Variants of a minibinder against a Bacilli DNA repair methyltransferase

The surface this binder covers is a patch of helices and neighbouring loops on methylated-DNA--protein-cysteine methyltransferase from Bacilli. The binder has 65 residues, with two helices joined by a loop. All structures and binding effects described here are computed, and however reasonable they seem, none has been measured.

Target sequence: MLQTTYSSPLGKLILLANTDALLGVWYVDQAYLGAKYDLAKIDHSGSPILTQTTEWLDDYFSGRQPAINRLPLAPQTTPFRQQVYQILTTIPYGETMTYQQITERLTQLNHHPTGSARAVGGAVGHNPISIIIPCHRVIGKNGSLTGYAGGLNRKRKLLAFEQQN

Starting binder, the first working design: QNYSPLEPVQMMRKQLNEEVEALGDSLEEGDEEEMSEEEEAKMRAFFELAPILLEIEEKLKKLEQ

Here is the predicted structure of the unmutated complex.
């Protein structure tokens, strides 16, 4: 596993990858930084995945809409959270979904009642791959911003940025 | 035994991360359909505290240089 940093308009990011996939993107000042990884023990170096991620982020912050499937993603998390993140990647750029709408999509995916708006809120708050897995596009049914690991100000800025591009 | 204000702040950051993980696990395992107002406020507070604690830690590190 290798890590690098990226200077974004919203603050410094830590990128973590293995040889096959991107494992993490975190704001350096967010809660739950690095998830269960011990970032202090992971070497700082470049890799093809980290370079592709940097290029994806450059495209995104330039106002382009890079496709998420350009990057191999491997969030190391629970099966439930992985399903939530799969659904998040289907939310179009500049659009949003509610926590309840995601729960309905989980039920459709599994062909039985799955999760709840509450459980989806937990998964969204633990997103290990910020920006690229677009948990900032999830809102409450009243438009409320329940949580975003990078903070509500960043969530508002990402949503506004996507609306103007 | 020397007192360092840096160590308590570092421990608070570690504890904050543990509380965030525990809250997430609790939210996924309960029977409730929606977050309570208390759970939402707690999650919001945890995410707002993280950058504050980092800023304090960074300032304290500079004083120990």
């Amino acid at each position: 596993m290798l890590q690098t940093t990226y200077s974004s308009p919203l603050g410094k990011l830590i990128l973590l990858a293995n040889t096959d996939a991107l494992l993490g993107v975190w704001y350096v000042d967010q809660a739950y930084l690095g998830a269960k990884y011990d970032l202090a023990k992971i070497d700082h170096s470049g890799s093809p995945i980290l370079t592709q991620t940097t290029e994806w982020l450059d495209d995104y912050f330039s106002g382009r809409q890079p496709a998420i499937n350009r990057l191999p993603l491997a969030p190391q998390t629970t099966p439930f959270r992985q399903q939530v993140y799969q659904i998040l990647t289907t939310i179009p750029y500049g659009e949003t979904m509610t926590y309840q709408q995601i729960t309905e999509r989980l039920t459709q995916l599994n062909h039985h009642p799955t999760g709840s708006a509450r459980a989806v809120g937990g998964a969204v708050g633990h997103n290990p791959i910020s920006i690229i897995i677009p948990c900032h596009r999830v809102i409450g049914k009243n438009g409320s911003l329940t949580g975003y690991a990078g903070g509500l100000n960043r969530k508002r800025k990402l949503l506004a940025f996507e609306q103007q591009n | 035994q020397n007192y360092s204000p840096l160590e308590p702040v570092q421990m608070m950051r570690k504890q904050l991360n543990e509380e965030v993980e525990a809250l997430g696990d609790s939210l996924e395992e309960g029977d409730e359909e929606e977050m309570s107002e208390e759970e939402e406020a707690k999650m919001r507070a945890f995410f707002e505290l993280a950058p504050i604690l980092l800023e304090i830690e960074e300032k304290l590190k500079k004083l120990e240089q």

1. What does E39Q+F47A+A50L do in the binder's second helix? The starting design cannot be placed reliably on the target, so its residues have no assignable contacts. Predicted affinity decreases. The variant has no dependable placement either, and the three effects cannot be separated.

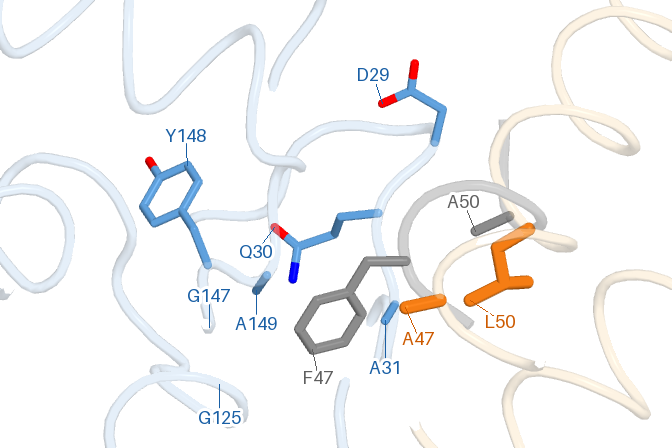
F47A and A50L near target residues Gln30, Ala31 and Tyr148, with old side chains gray, new ones orange and target residues blue. In every panel, a dashed line is a polar contact in that particular model; a bond that most other predictions lack is treated as absent in the text.

2. How does G30I fare in the binder's loop, where Gly30 has no known partner? It underperforms the start in silico. The binding geometry stays uncertain, though a branched side chain may restrict a loop that glycine leaves flexible.

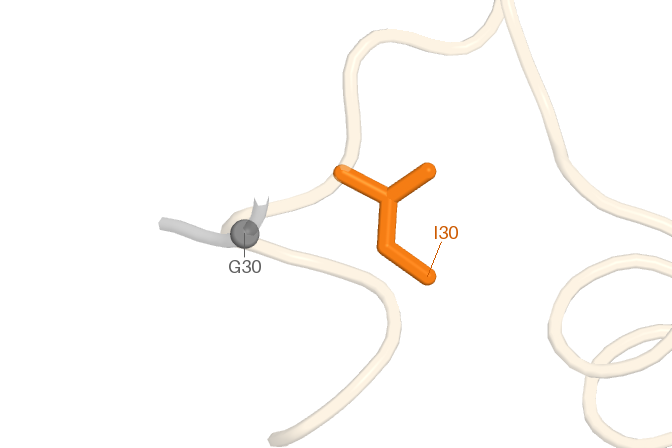
G30I, with the old binder laid onto the new pose and no target residue close enough to draw.

3. What follows when N17E puts a negative charge on the first helix, replacing an asparagine whose contacts are undefined? The mutation is expected to reduce affinity. There is still no trustworthy complex to explain why.

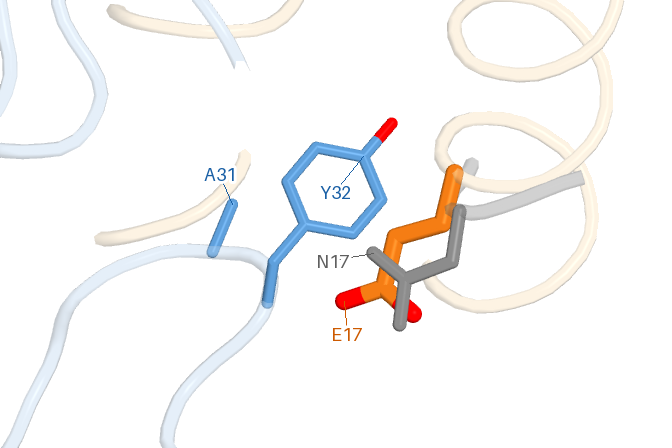
N17E beside target Ala31 and Tyr32, with the old binder laid onto the new pose.

4. Does E40T matter, removing a second-helix charge with no assigned partner? Predicted affinity decreases, and the start remains the working design. No contacts can be assigned to Thr40, but threonine's weaker preference for helices may contribute.

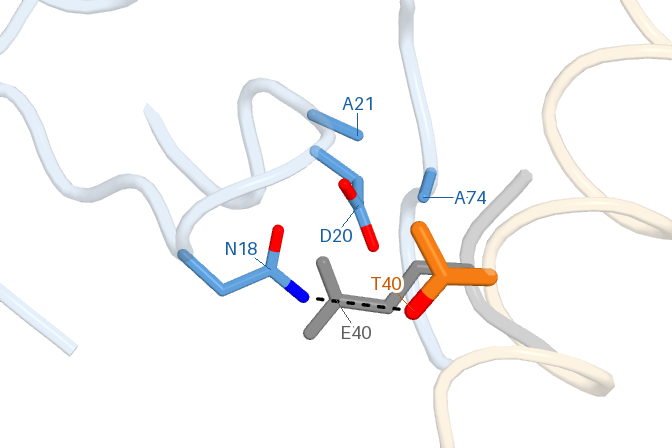
E40T with target Asn18, Asp20, Ala21 and Ala74, the old binder overlaid on the new pose.

5. What happens with L54H, farther along the second helix, where Leu54 also lacks defined contacts? Predicted affinity increases greatly, and this becomes the working design. The binder now takes a well-defined position, with His54 resting against target Val28 and Asp29 and hydrogen bonding to the Val28 backbone. The flat ring, the hydrogen bond or both may anchor it to this loop.

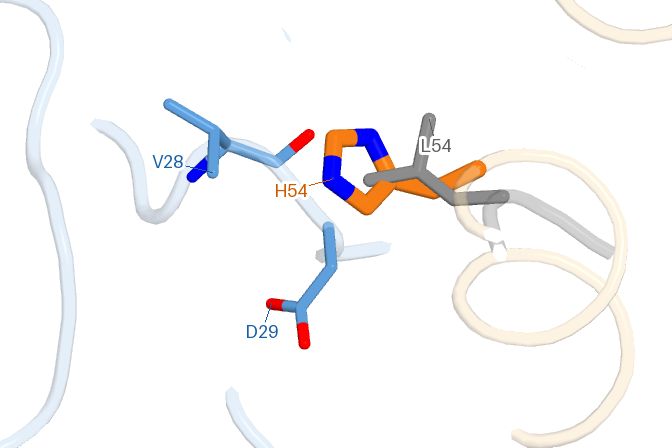
L54H beside target Val28 and Asp29.

6. Binder Ala50 lies against target Gln30 and Ala31; what is the effect of A50R? It is expected to reduce affinity sharply. The binder loses its defined placement, probably because a long, charged side chain cannot fit where the helix comes so close to the target.

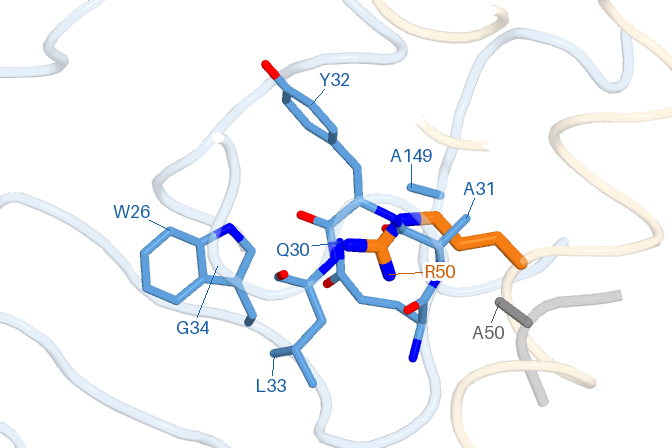
A50R laid onto the earlier pose, among target residues including Gln30, Ala31, Tyr32 and Ala149.

7. How does P8I+A50N+H54F compare? Binder Pro8 has no lasting contact, Ala50 meets target Gln30 and Ala31, and His54 meets Val28 and Asp29. The variant underperforms by a wide margin in silico, and its placement is unreliable. Crowding at position 50 would fit the arginine result, but this variant cannot single out one mutation.

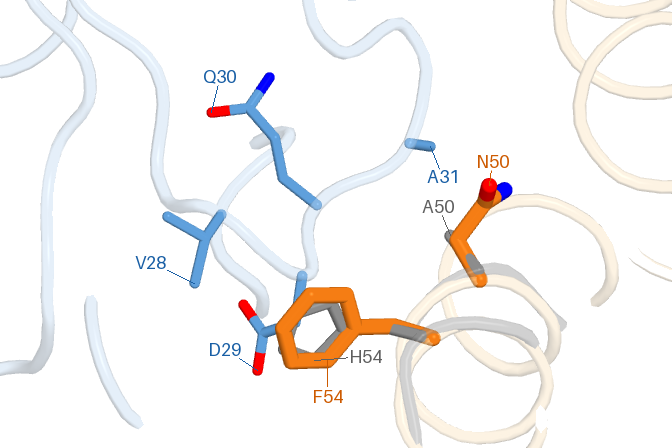
A50N and H54F with target Val28, Asp29, Gln30 and Ala31.

8. And P8I+R44Q+H54F? Binder Pro8 and Arg44 make no consistent contact, while His54 has its packing and its bond to target Val28. This combination outperforms the working design in silico and replaces it. Phe54 keeps the packing against Val28 and Asp29, Gln44 grazes target Leu152, and Ile8 finds no regular partner. No single mutation can take the credit, but the histidine's hydrogen bond appears dispensable, and A50N becomes the likeliest liability in variant 7.

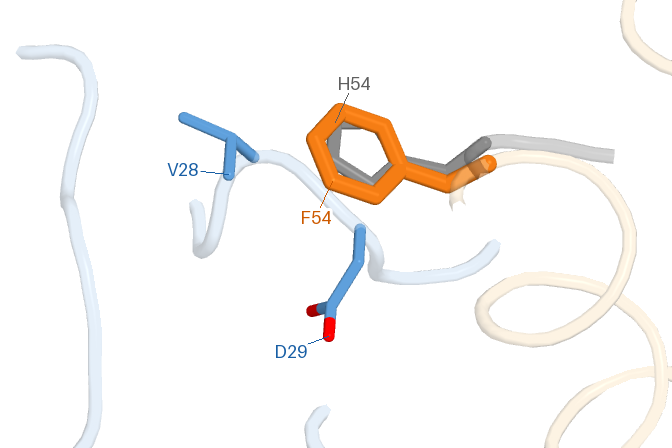
H54F next to target Val28 and Asp29.

9. Arg13, on the binder's first helix, hydrogen bonds to the backbone of target Val28; what does R13A do? Predicted affinity decreases steeply. No dependable binding geometry remains, suggesting that this bond, which a methyl group cannot make, helps hold the helix in place.

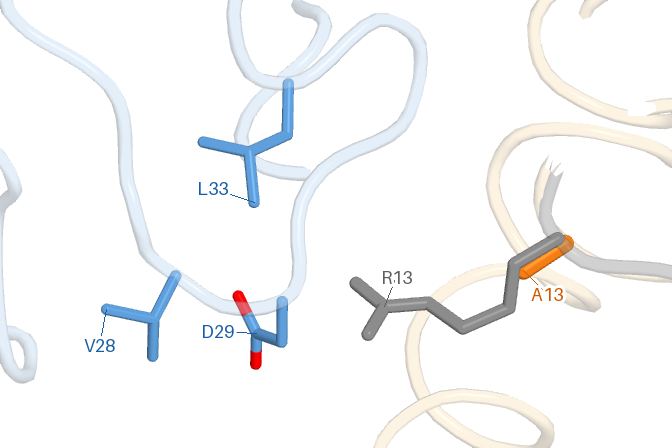
R13A laid onto the earlier pose, near target Val28, Asp29 and Leu33.

10. What comes of F47Y, given that binder Phe47 nestles among target Ala31, Gly125, Gly147, Tyr148 and Ala149? Predicted affinity is essentially unchanged, so Phe47 stays. Tyrosine retains most of the packing and hydrogen bonds to the Gly125 backbone. That bond may only repay the cost of taking the hydroxyl out of water.

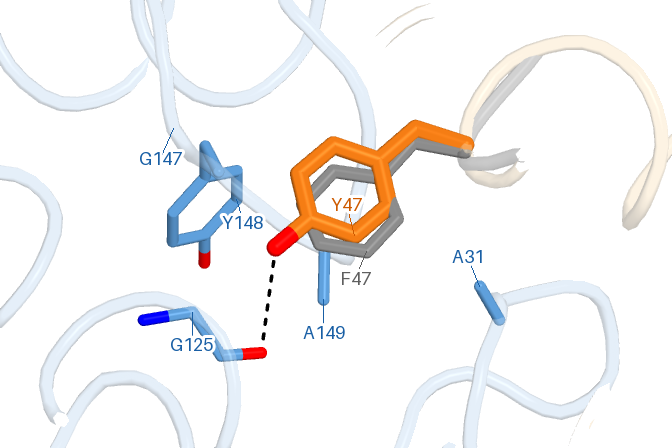
F47Y among target Ala31, Gly125, Gly147, Tyr148 and Ala149.

11. How does F47K fare, replacing the same ring among the same neighbours? It falls far behind, underperforming in silico, and the binder can no longer be placed with confidence. Lysine probably buries a charge in a largely nonpolar site while giving up the ring's broad contact.

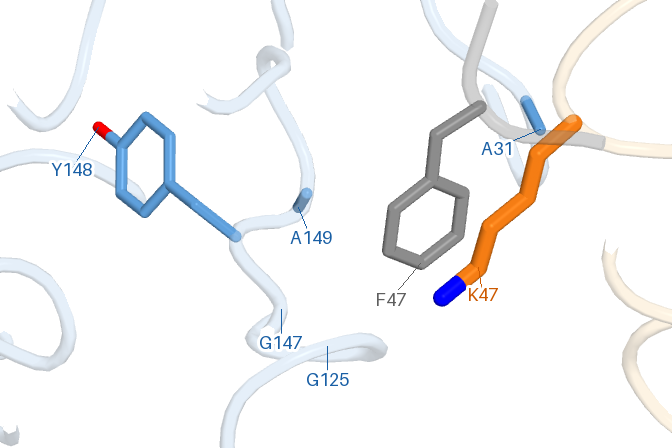
F47K among target Ala31, Gly125, Gly147, Tyr148 and Ala149.

12. What does E21G do to the first helix, where Glu21 touches target Tyr32 and forms a salt bridge with Lys36? It is expected to enhance affinity and joins the working design. Gly21 only brushes target Tyr32 and His126. Elsewhere, the binder's Gly24 backbone gains a hydrogen bond to target Arg81 and its Glu28 gains packing against Thr78, while Arg81 loses its salt bridge with binder Asp25 and its packing with Glu28. Removing the side chain may let the helix settle more favorably overall.

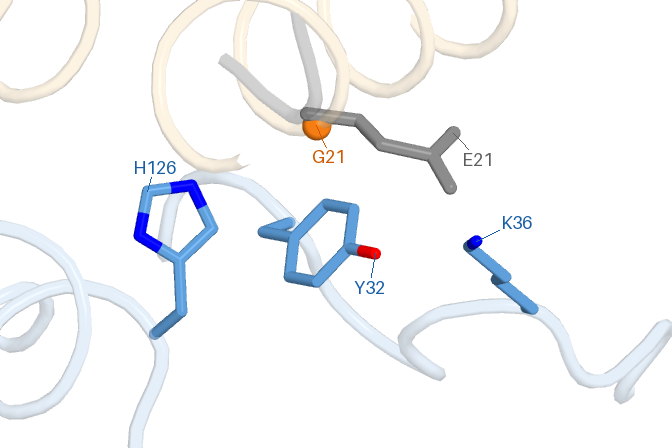
E21G with target Tyr32, Lys36 and His126.

13. Binder Phe54 rests on target Val28 and Asp29; what follows from F54Y? The variant performs about equally in silico, and Phe54 is retained. Tyrosine touches the same pair, so its hydroxyl seems to add little to the ring.

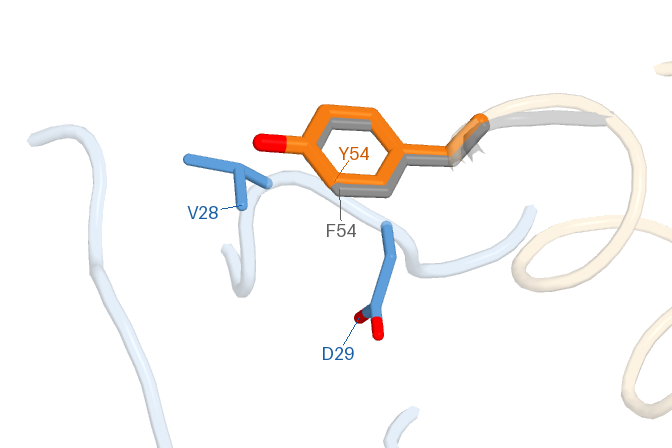
F54Y beside target Val28 and Asp29.

14. What is the effect of V20Q+E28Y+E29L? Binder Val20 contacts target Tyr32 and His126. Glu28, ending the first helix, hydrogen bonds to target Thr78, touches Phe80 and pairs with Arg81, while the Glu29 backbone bonds to target Arg118. Predicted affinity decreases. Gln20 keeps the valine's contacts and adds a bond to the target's Gly125 backbone, and Leu29 keeps its backbone bond. However, Tyr28 retains only Phe80, and binder Phe47 loses touch with Gly125. Losing the polar contacts of Glu28 is a plausible cause, though it is not isolated.

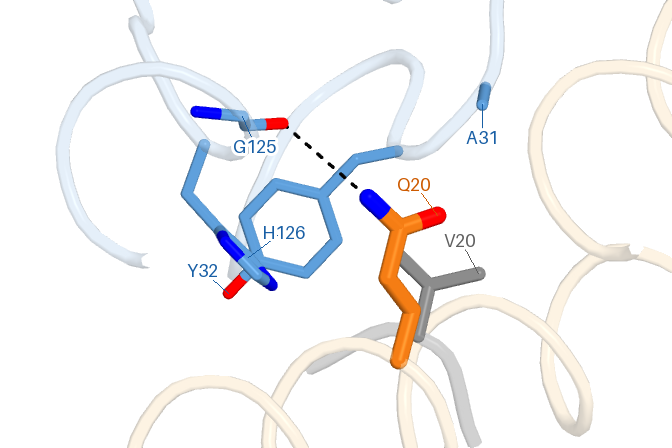
V20Q with target Ala31, Tyr32, Gly125 and His126.

15. Binder Leu27 leans on target Arg118 and Gly122, and its backbone bonds to Arg118; how does L27G fare? It is expected to reduce affinity. Gly27 makes no lasting contact and the binder shifts. Its Leu16, Glu34 and Met35 gain contacts with target Ala31, Ser116 and Gly122, respectively, but its Asn17, Gly24 and Ser26 lose hydrogen bonds to Leu33, Arg81 and Arg118. The leucine probably keeps this end of the first helix seated.

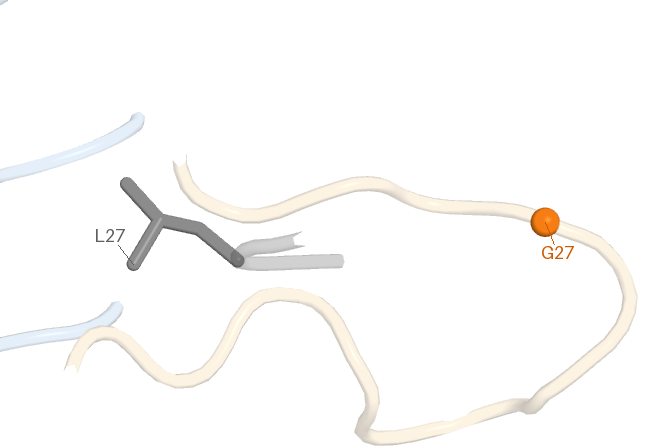
L27G, with the old binder laid onto the new pose and no target residue near enough to show.

16. What happens when R13L puts a bulky nonpolar side chain in place of the arginine bonded to target Val28? Predicted affinity decreases greatly, and the placement becomes uncertain. Since leucine fares like alanine, the position seems to need arginine's reach and hydrogen bond donors.

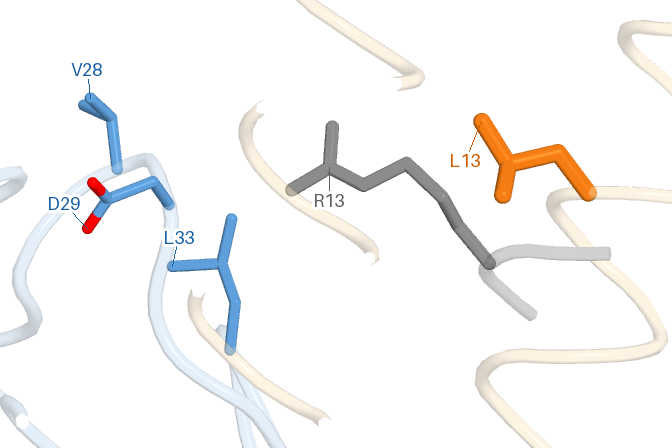
R13L laid onto the earlier pose, near target Val28, Asp29 and Leu33.

The best design overall is variant 12, which carries P8I+E21G+R44Q+L54F relative to the start. It far outperforms the start in silico and has a confidently modelled interface.

Final sequence: QNYSPLEIVQMMRKQLNEEVGALGDSLEEGDEEEMSEEEEAKMQAFFELAPILFEIEEKLKKLEQ

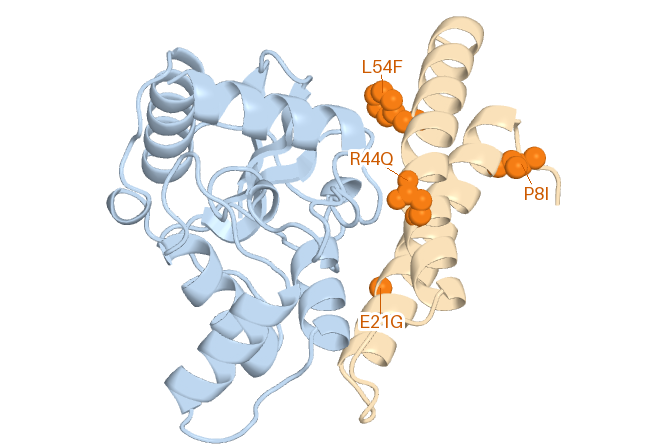
The final complex, with the target pale blue, the binder pale orange and side chains that differ from the start as orange spheres.

The predictions favor a binder that holds the target's Val28 to Leu33 loop with both helices. On the first, Arg13 and Asn17 hydrogen bond to the loop's backbone. On the second, position 54 suits a flat ring (phenylalanine, tyrosine or histidine), and position 50 suits a small alanine. Position 47 takes phenylalanine or tyrosine, lying across target Ala31, Gly125 and the Gly147 to Ala149 stretch.

Toward the binder's loop, the models favor glycine at 21, leucine at 27 against target Arg118 and Gly122, and probably glutamate at 28 for Thr78 and Arg81. Target Arg118 is also held by binder backbone groups and by salt bridges from Glu32 and Glu39, whose individual contributions are untested.

The predictions argue against nonpolar replacements for binder Arg13, lysine at 47, larger side chains at 50, leucine at 54 and glycine at 27. They also give little reason to add a hydrogen bond or preserve a salt bridge for its own sake, since its value appears to depend on how the whole binder sits.